# Redesigning a Minibinder Interface on a GNAT-Family Acetyltransferase

The target was an N-acetylglutamate synthase-like acetyltransferase of the GNAT family, from Pseudomonadota. Enzymes of this family transfer an acetyl group from acetyl-coenzyme A to an acceptor.

The chosen site poses a mixed chemical problem. One side is greasy and aromatic, with the target's Trp49 and Phe57 beside Ala47 and Pro48. Next to it runs an acidic stretch, Glu42 and Glu43, close to Arg40. Farther away, strands and loops present Asn141, Phe142, Gly161 and Val162, with Asp159 nearby. A binder must therefore cover hydrophobic surface without stranding polar groups or crowding like charges.

Target sequence: MPDDWLAYQNNSKLIQSDITFKAISDKDMAFLCELYATTRWEEVLQAPWNDQQRLDFLKQQFEAQHKHYLSHYPKAEKLIIKQNKKQIGRIYIDRDETSICLIDVAILPSHRGHGLGTQLLQELLIEAQDDNKKVVIHVENFNPAYAWYLKHGFKQVEDKGVYQYMEWYPE

The binder was a 77-residue helical minibinder. Its helix 3 faced the aromatic patch, helix 4 crossed the acidic stretch and reached Phe142 and Val162, and helix 2 lay near Asp159 and Gly161.

Starting binder sequence: MTFREALEQLLEEVKDEKEKKQVRALIKEADKVDKDSPYVQFFIESAQRAMIEVKKGGAITREQFSLLLMALAQYQQ

Structure prediction before any mutation:
């Protein structure tokens, strides 16, 4: 069973009121596919397709990513984020003895802009600080989240070409 | 034409060193796309559209580059 740490850590108002987490299951695949599509929609608008063709492409892309994450991160906590018992996002976290990898965090557009993403990141950093672990991420070169990670104290460590590898260090 | 070949043609036209580095990174993984992707023809056409824009003196847009990177999603973090 995944740990419920984000629900209670640091007594955040979002965590104490109506945010909960649950491990992904096969029942969540339609939601996870929908969430993925919201994160890539603007990019696929340039494709010379109708919207159903764009959705078909995004479904294929989601399924490939999902298979990759299961194979590459078999032990990771893969969590649905819920608000008022509704699925609103995902957060995938892989931990080892020295580091915490934030594999992905995404929130539905309807639930963005209220500080939840920042609180989730800050709570992960508090865990990392308490455990004396670095936090690591890979960010696509075009992803505006790069600046957001810099703002929260991440540093670029390596340019892997298609991804920037970034680390955050405990004090 | 393969996705790798389309990306190599794009690389020949790109002048900006940051963009060249990004296209080279795509090329390193392109053979897997040519082998495995059901959308390889779309990715070939996307690279060709980007090449045409660069030849006209433009740059690869963020959206074009993001779309090309989606070809690699199953092989990247």
């Amino acid at each position: 069973m995944p740990d419920d740490w984000l629900a209670y850590q640091n007594n955040s108002k979002l965590i104490q009121s109506d945010i909960t987490f649950k491990a992904i299951s096969d029942k969540d695949m339609a939601f996870l596919c929908e969430l993925y599509a919201t994160t890539r929609w603007e990019e696929v608008l340039q494709a010379p397709w109708n919207d159903q063709q764009r959705l078909d492409f995004l479904k294929q892309q989601f399924e490939a990513q999902h298979k990759h994450y299961l194979s590459h991160y078999p032990k990771a906590e893969k969590l649905i984020i819920k608000q008022n018992k509704k699925q609103i996002g995902r957060i995938y976290i892989d931990r080892d003895e020295t580091s915490i990898c934030l594999i992905d965090v995404a929130i539905l557009p309807s639930h963005r802009g209220h500080g939840l993403g920042t609180q989730l990141l800050q709570e992960l950093l508090i865990e990392a600080q308490d455990d004396n672990k670095k936090v690591v991420i890979h960010v696509e070169n075009f992803n505006p989240a790069y600046a957001w990670y810099l703002k929260h104290g991440f540093k670029q460590v390596e340019d892997k070409g298609v991804y920037q590898y970034m680390e955050w260090y405990p004090e | 034409m393969t996705f790798r070949e389309a990306l190599e043609q794009l690389l020949e036209e790109v002048k900006d060193e940051k963009e060249k580095k990004q296209v080279r990174a795509l090329i390193k993984e392109a053979d897997k796309v040519d082998k495995d992707s059901p959308y390889v023809q779309f990715f070939i056409e996307s690279a060709q559209r980007a090449m045409i824009e660069v030849k006209k003196g433009g740059a690869i847009t963020r959206e074009q580059f993001s779309l090309l990177l989606m070809a690699l999603a199953q092989y990247q973090q």

Every effect described here, like every structure, was computed, resting on how a structure prediction model scored the interface, and none was measured. Whether any of these designs binds in reality is unknown. Each trial was compared with the best design so far, called the parent.

## 1. Trial 1: F42W

The change F42W, in helix 3, made a far poorer predicted binder, and the starting design remained the parent. In the parent, Phe42 packed against the target's Ala47, Trp49 and Phe57. Trp42 kept Ala47 and Trp49 and added Pro48, but lost Phe57. Elsewhere, the binder's Gln74 gained contact with the target's Gln65, and its Gln77 hydrogen-bonded to the backbone of the target's Ile103. These gains did not offset the change; the larger indole was probably too bulky for a space that phenylalanine had filled.

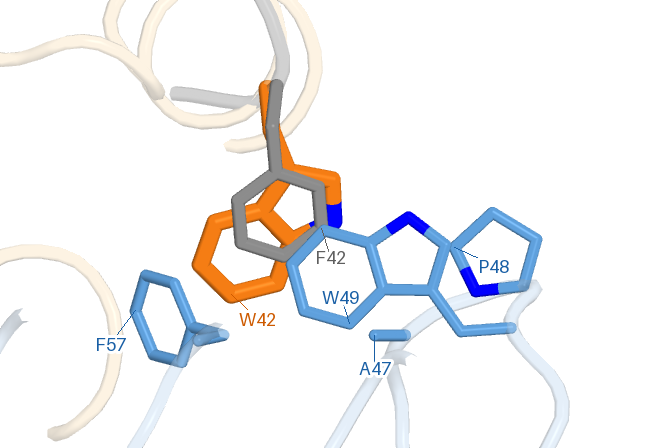
Close-up of F42W, with the old side chain in gray, the new one in orange and the target's Ala47, Pro48, Trp49 and Phe57 in blue. The close-ups each come from a single predicted structure, whose polar contacts are dashed; a bond that most other predictions lack is treated as absent in the text.

## 2. Trial 2: F42L

With F42L, at the same helix 3 position, the modelled interaction grew weaker, so the parent was kept. Leu42 touched only the target's Trp49, giving up Ala47 and Phe57. Neighbouring binder residues moved in: Phe43 met Trp49, Arg49 met Pro48 and Leu67 met Ala47. Meanwhile Lys21 no longer packed on Asp159, nor Pro38 on Gln60. A likely reason is that leucine, smaller and not aromatic, covered less of this patch than phenylalanine.

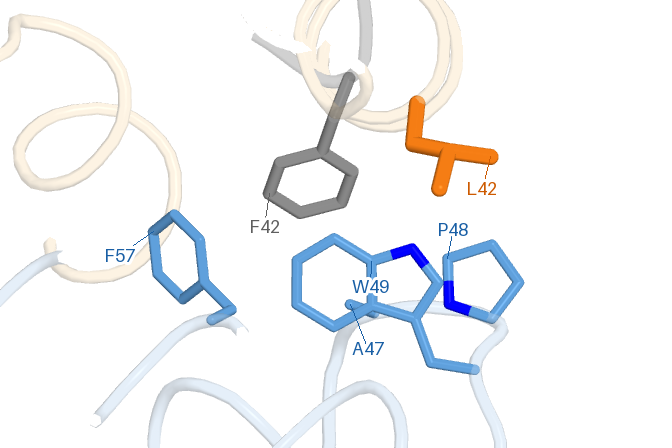
Close-up of F42L with the target's Ala47, Pro48, Trp49 and Phe57.

## 3. Trial 3: Q76Y

The change Q76Y, in the C-terminal loop, left the ranking about level, and the parent stayed in place. Gln76 had packed on the target's Tyr163, while its backbone hydrogen-bonded to His68. Tyr76 kept the backbone bond, gained a hydrogen bond to Arg40 and packed on Gln65 and Tyr69, but left Tyr163. The binder's Glu63 also came against Glu43, while Lys21 and Pro38 lost their packing on Asp159 and Gln60. The new contacts and the lost ones may simply have balanced.

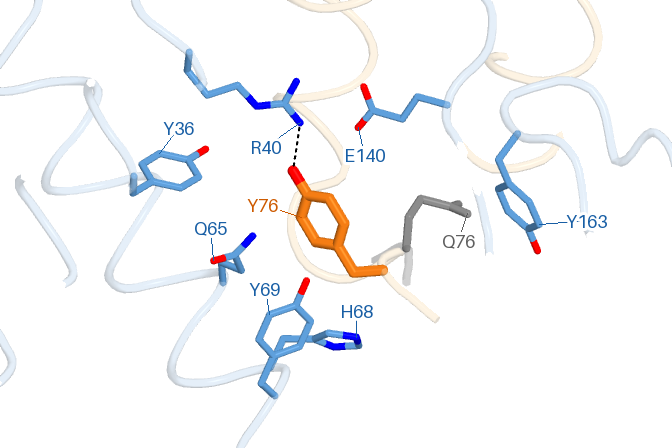
Close-up of Q76Y with the target's Tyr36, Arg40, Gln65, His68, Tyr69, Glu140 and Tyr163.

## 4. Trial 4: P38Y

P38Y, in the loop just before helix 3, underperformed the parent in silico and was not carried forward. Pro38 had rested on the target's Gln60, whereas Tyr38 settled against nothing on the target. The binder's Met70 picked up Glu43, but Phe42 lost Phe57. The probable cost was a large aromatic side chain that found no partner.

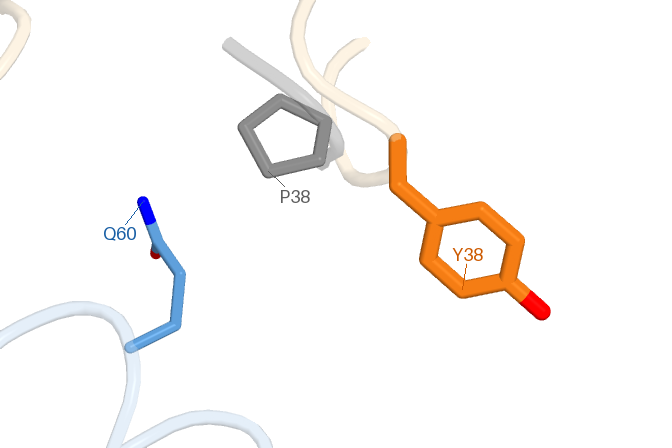
Close-up of P38Y with the target's Gln60.

## 5. Trial 5: L69V

L69V, in helix 4, made no real difference to predicted affinity, and the parent was unchanged. Both Leu69 and Val69 packed on the target's Val162. Since both side chains are aliphatic, the slightly smaller one could plausibly serve the same purpose.

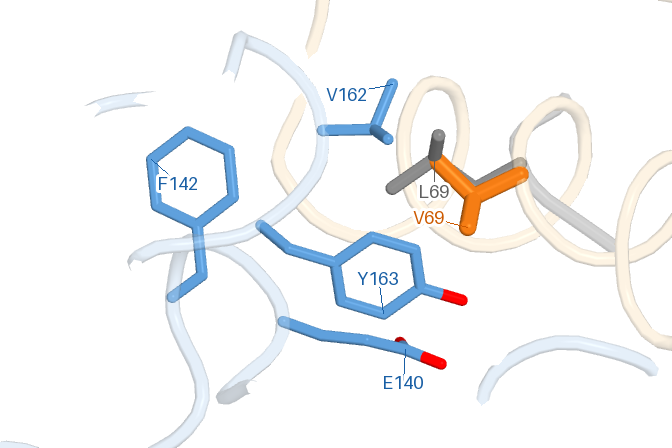
Close-up of L69V with the target's Glu140, Phe142, Val162 and Tyr163.

## 6. Trial 6: Q22N

Predicted affinity rose with Q22N, in helix 2, and this design became the parent. Gln22 had made only marginal contact with the target's Asn141 and Gly161. Asn22 formed a hydrogen bond to Asn141 and packed on Phe142. Glu63 of the binder also reached Glu42, although Lys21 and Pro38 gave up their packing on Asp159 and Gln60. The gain probably came from matching a polar amide on the binder with one on the target.

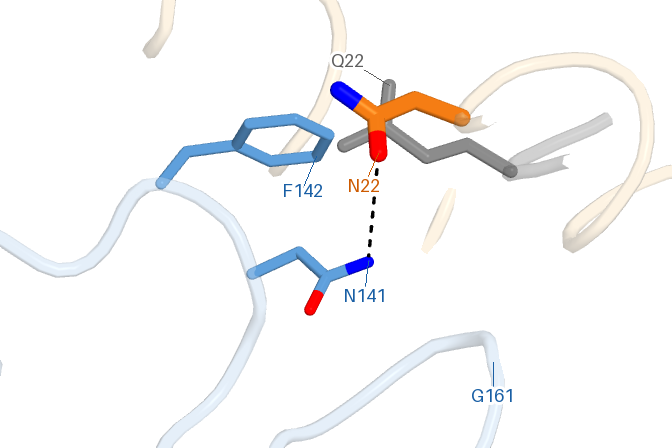
Close-up of Q22N with the target's Asn141, Phe142 and Gly161.

## 7. Trial 7: Y39W

Y39W, near the start of helix 3, ranked worse than the parent, which was retained. Tyr39 had packed on the target's Trp49, Phe57 and Gln60. Trp39 kept the two aromatic contacts, added Asp56 and formed a hydrogen bond to Gln60. Its surroundings changed too: the binder's Phe42 lost Ala47 and Phe57, and Leu67 exchanged Glu43 for Ala47, while Arg49 hydrogen-bonded to the backbone of Gln46. The bulkier Trp39 may have competed with Phe42 for the same aromatic surface.

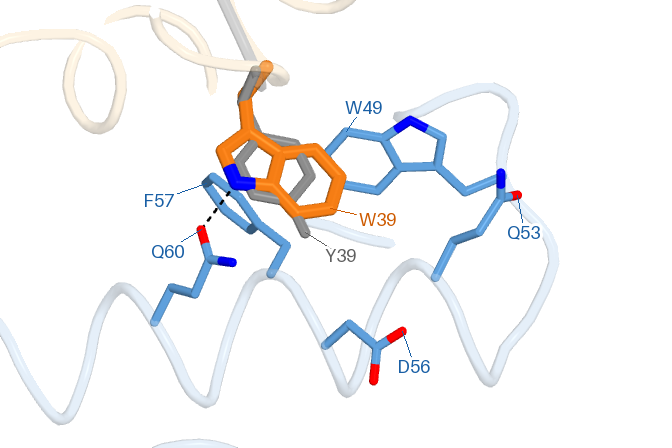
Close-up of Y39W with the target's Trp49, Gln53, Asp56, Phe57 and Gln60.

## 8. Trial 8: Y39F

Y39F, at that same position, also proved a poorer predicted binder, and the parent stood. Phe39 touched the same three target residues as Tyr39: Trp49, Phe57 and Gln60. The recorded losses lay elsewhere, where Leu67 left Glu43 and the backbone of Gln76 no longer hydrogen-bonded to His68. Removing the hydroxyl made the side chain less polar, which may have suited this partly polar setting less well, but the direct contacts do not show why.

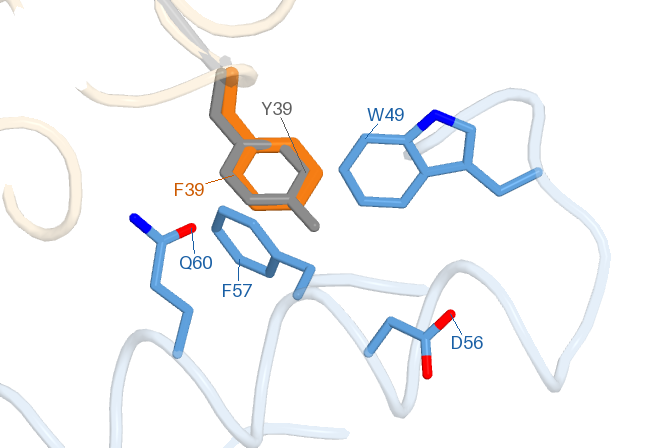
Close-up of Y39F with the target's Trp49, Asp56, Phe57 and Gln60.

## 9. Trial 9: V23I + F42L + L69Q

The combination V23I + F42L + L69Q ranked far worse, leaving the parent as it was. In helix 2, neither Val23 nor Ile23 held a lasting contact with the target. In helix 3, Leu42 kept Trp49 but lost Ala47 and Phe57. In helix 4, Leu69 had packed on Glu140 and Val162, while Gln69 made only faint contact there and with Asn141. The binder's Gln64 and Leu67 gained Gln46 and Ala47, but Gln76 lost its backbone bond to His68 and Gln77 its packing on His138. A polar side chain facing Val162 was probably unfavorable, although the trial cannot divide the blame among its three changes.

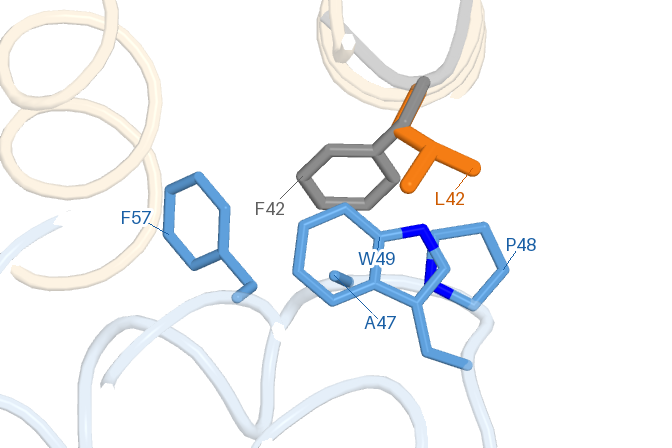
Close-up of F42L, from the combined change, with the target's Ala47, Pro48, Trp49 and Phe57.

## 10. Trial 10: S66E

S66E, in helix 4, weakened the modelled interaction, and the parent was kept. Ser66 had packed on the target's Glu43; Glu66 placed a second negative charge close to it. Pro38 and Leu72 of the binder gained Gln60 and Val162, while Asn22 lost Phe142 and Leu69 lost Glu140. Repulsion between like charges is the likely reason.

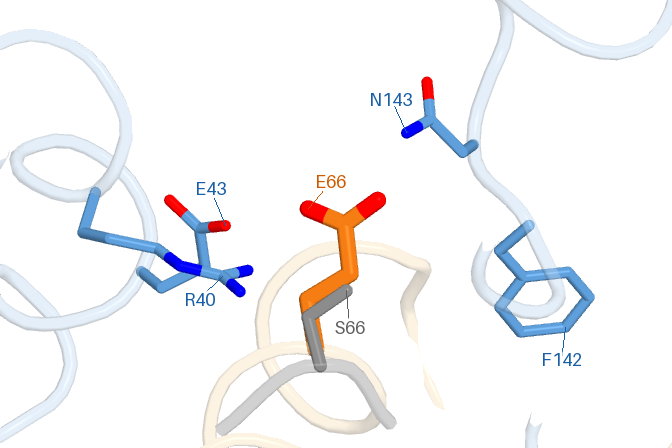
Close-up of S66E with the target's Arg40, Glu43, Phe142 and Asn143.

## 11. Trial 11: F65V

F65V, also in helix 4, underperformed in silico, so the parent did not change. Phe65 and Val65 both packed on the target's Phe142. The smaller valine, however, offers less surface and no aromatic ring to set against that phenylalanine, which may account for the drop.

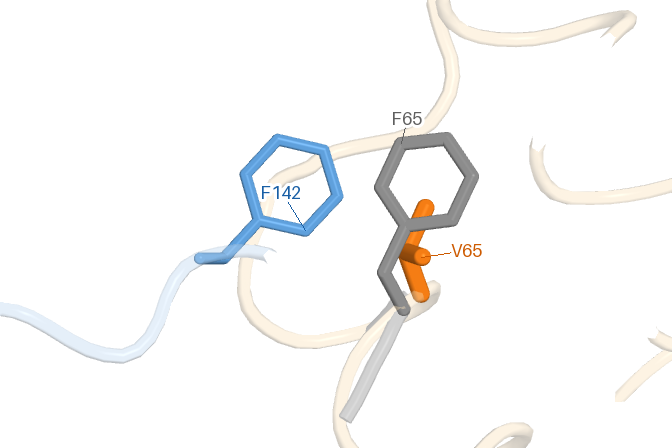
Close-up of F65V with the target's Phe142.

## 12. Trial 12: F43V + E63F + Q76E

Predicted affinity fell sharply with F43V + E63F + Q76E, and the parent was retained. Phe43, in helix 3, had packed on the target's Phe57; Glu63, in helix 4, had touched Glu42, Glu43 and Gln46; and the backbone of Gln76, in the loop, had hydrogen-bonded to His68. None of the three replacements was placed reliably by the model, so their contacts cannot be read. Replacing Phe43 with valine probably removed useful aromatic surface, but the separate contributions remain unknown.

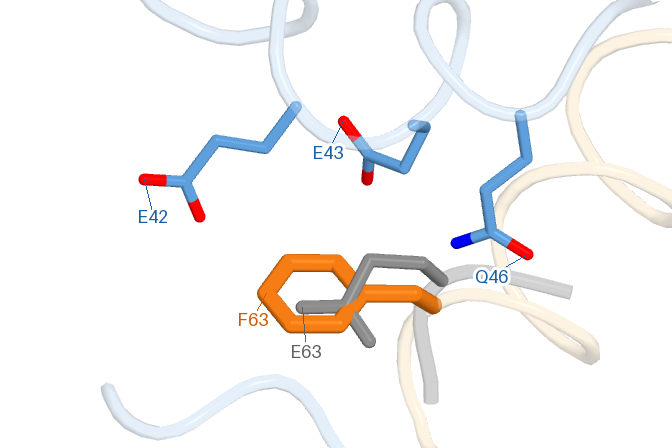
Close-up of E63F, from the combined change, with the target's Glu42, Glu43 and Gln46.

## 13. Trial 13: F42G

F42G, in helix 3, outperformed the parent in silico and replaced it. Phe42 had packed on the target's Ala47, Trp49 and Phe57, whereas Gly42 only grazed Pro48 and Trp49. Around it, the binder's Phe43 gained Trp49, Glu45 packed on Pro48, and Arg49 hydrogen-bonded to the backbone of Gln46. Having no side chain at position 42 may have let these neighbours take over. Phe43 had also gained Trp49 with Leu42, however, so that contact alone cannot explain the improvement.

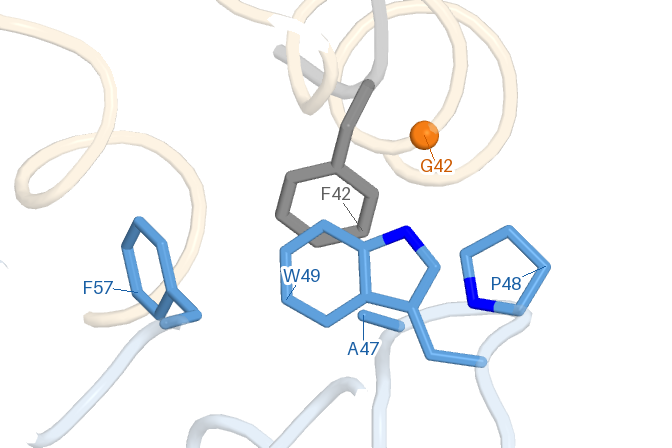
Close-up of F42G with the target's Ala47, Pro48, Trp49 and Phe57.

## 14. Trial 14: Y39W + S66G + A73Q

The combination Y39W + S66G + A73Q was a better predicted binder than the parent and took its place. In helix 3, Trp39 packed on the target's Trp49, Gln53, Asp56, Phe57 and Gln60, with a hydrogen bond to Gln60. In helix 4, Ser66 had packed on Glu43, while Gly66 barely met Arg40 and Glu43. In the loop, Ala73 had no lasting contact, and Gln73 came only marginally near Gln61. The binder's Arg62 lost a salt bridge with Glu43, and Leu67 its packing there. Trp39 had ranked worse alone beside Phe42; with Gly42 it may have had more room, but the three changes were not separated.

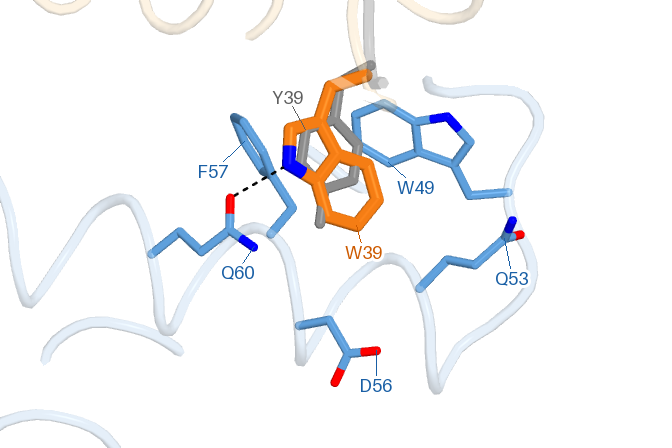
Close-up of Y39W, from the combined change, with the target's Trp49, Gln53, Asp56, Phe57 and Gln60.

## 15. Trial 15: K56Y

K56Y, at the end of helix 3, ranked far worse, and the parent was kept. Neither Lys56 nor Tyr56 held a contact with the target, yet the whole predicted pose shifted and the binder's Leu67 came against Trp49. The contacts do not explain so large a loss.

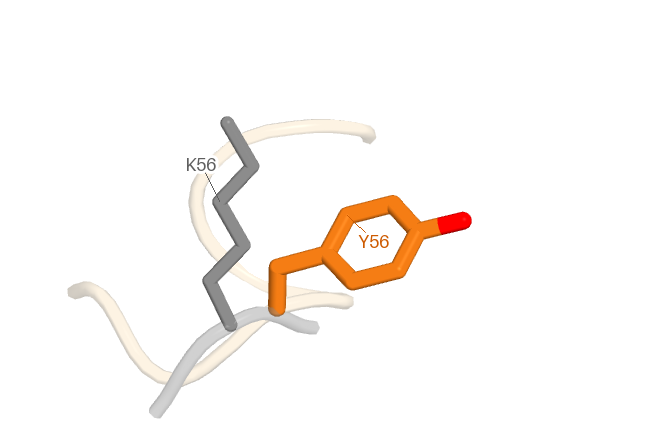
Close-up of K56Y, where no target residue is close enough to be drawn.

## The best design

The best design overall was the one from trial 14, carrying Q22N, Y39W, F42G, S66G and A73Q. It ranked far better than the starting design, and its interface was predicted with confidence.

Final binder sequence: MTFREALEQLLEEVKDEKEKKNVRALIKEADKVDKDSPWVQGFIESAQRAMIEVKKGGAITREQFGLLLMALQQYQQ

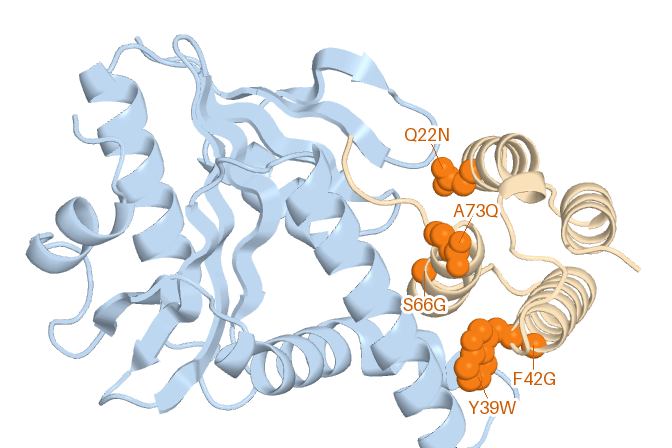
The whole final complex, with the target in pale blue, the binder in pale orange and the side chains that differ from the start as orange spheres.

## What this target wants from a binder

The predictions favor an aromatic side chain at binder position 39, over the target's Trp49 and Phe57. Tyrosine beat phenylalanine there, and tryptophan did well only alongside Gly42 and two other changes. At position 42, glycine ranked above phenylalanine, which in turn ranked above leucine and tryptophan, so bulk there should not be assumed to help. Phe43 then covers Trp49 and Phe57, though its replacement was tested only in a group.

On the other side, a short amide at position 22 suits Asn141, and an aromatic at 65 suits Phe142. Position 69 accepts leucine or valine against Val162; glutamine appeared only in a losing combination. Lys21, never varied, forms a fitting salt bridge with Asp159.

The predictions advise against adding negative charge at position 66, near Glu43, and against a large aromatic at 38, where it finds no partner. Position 76 tolerated tyrosine without benefit. Position 56 warrants caution even though it lies away from the target, since tyrosine there disturbed the predicted pose.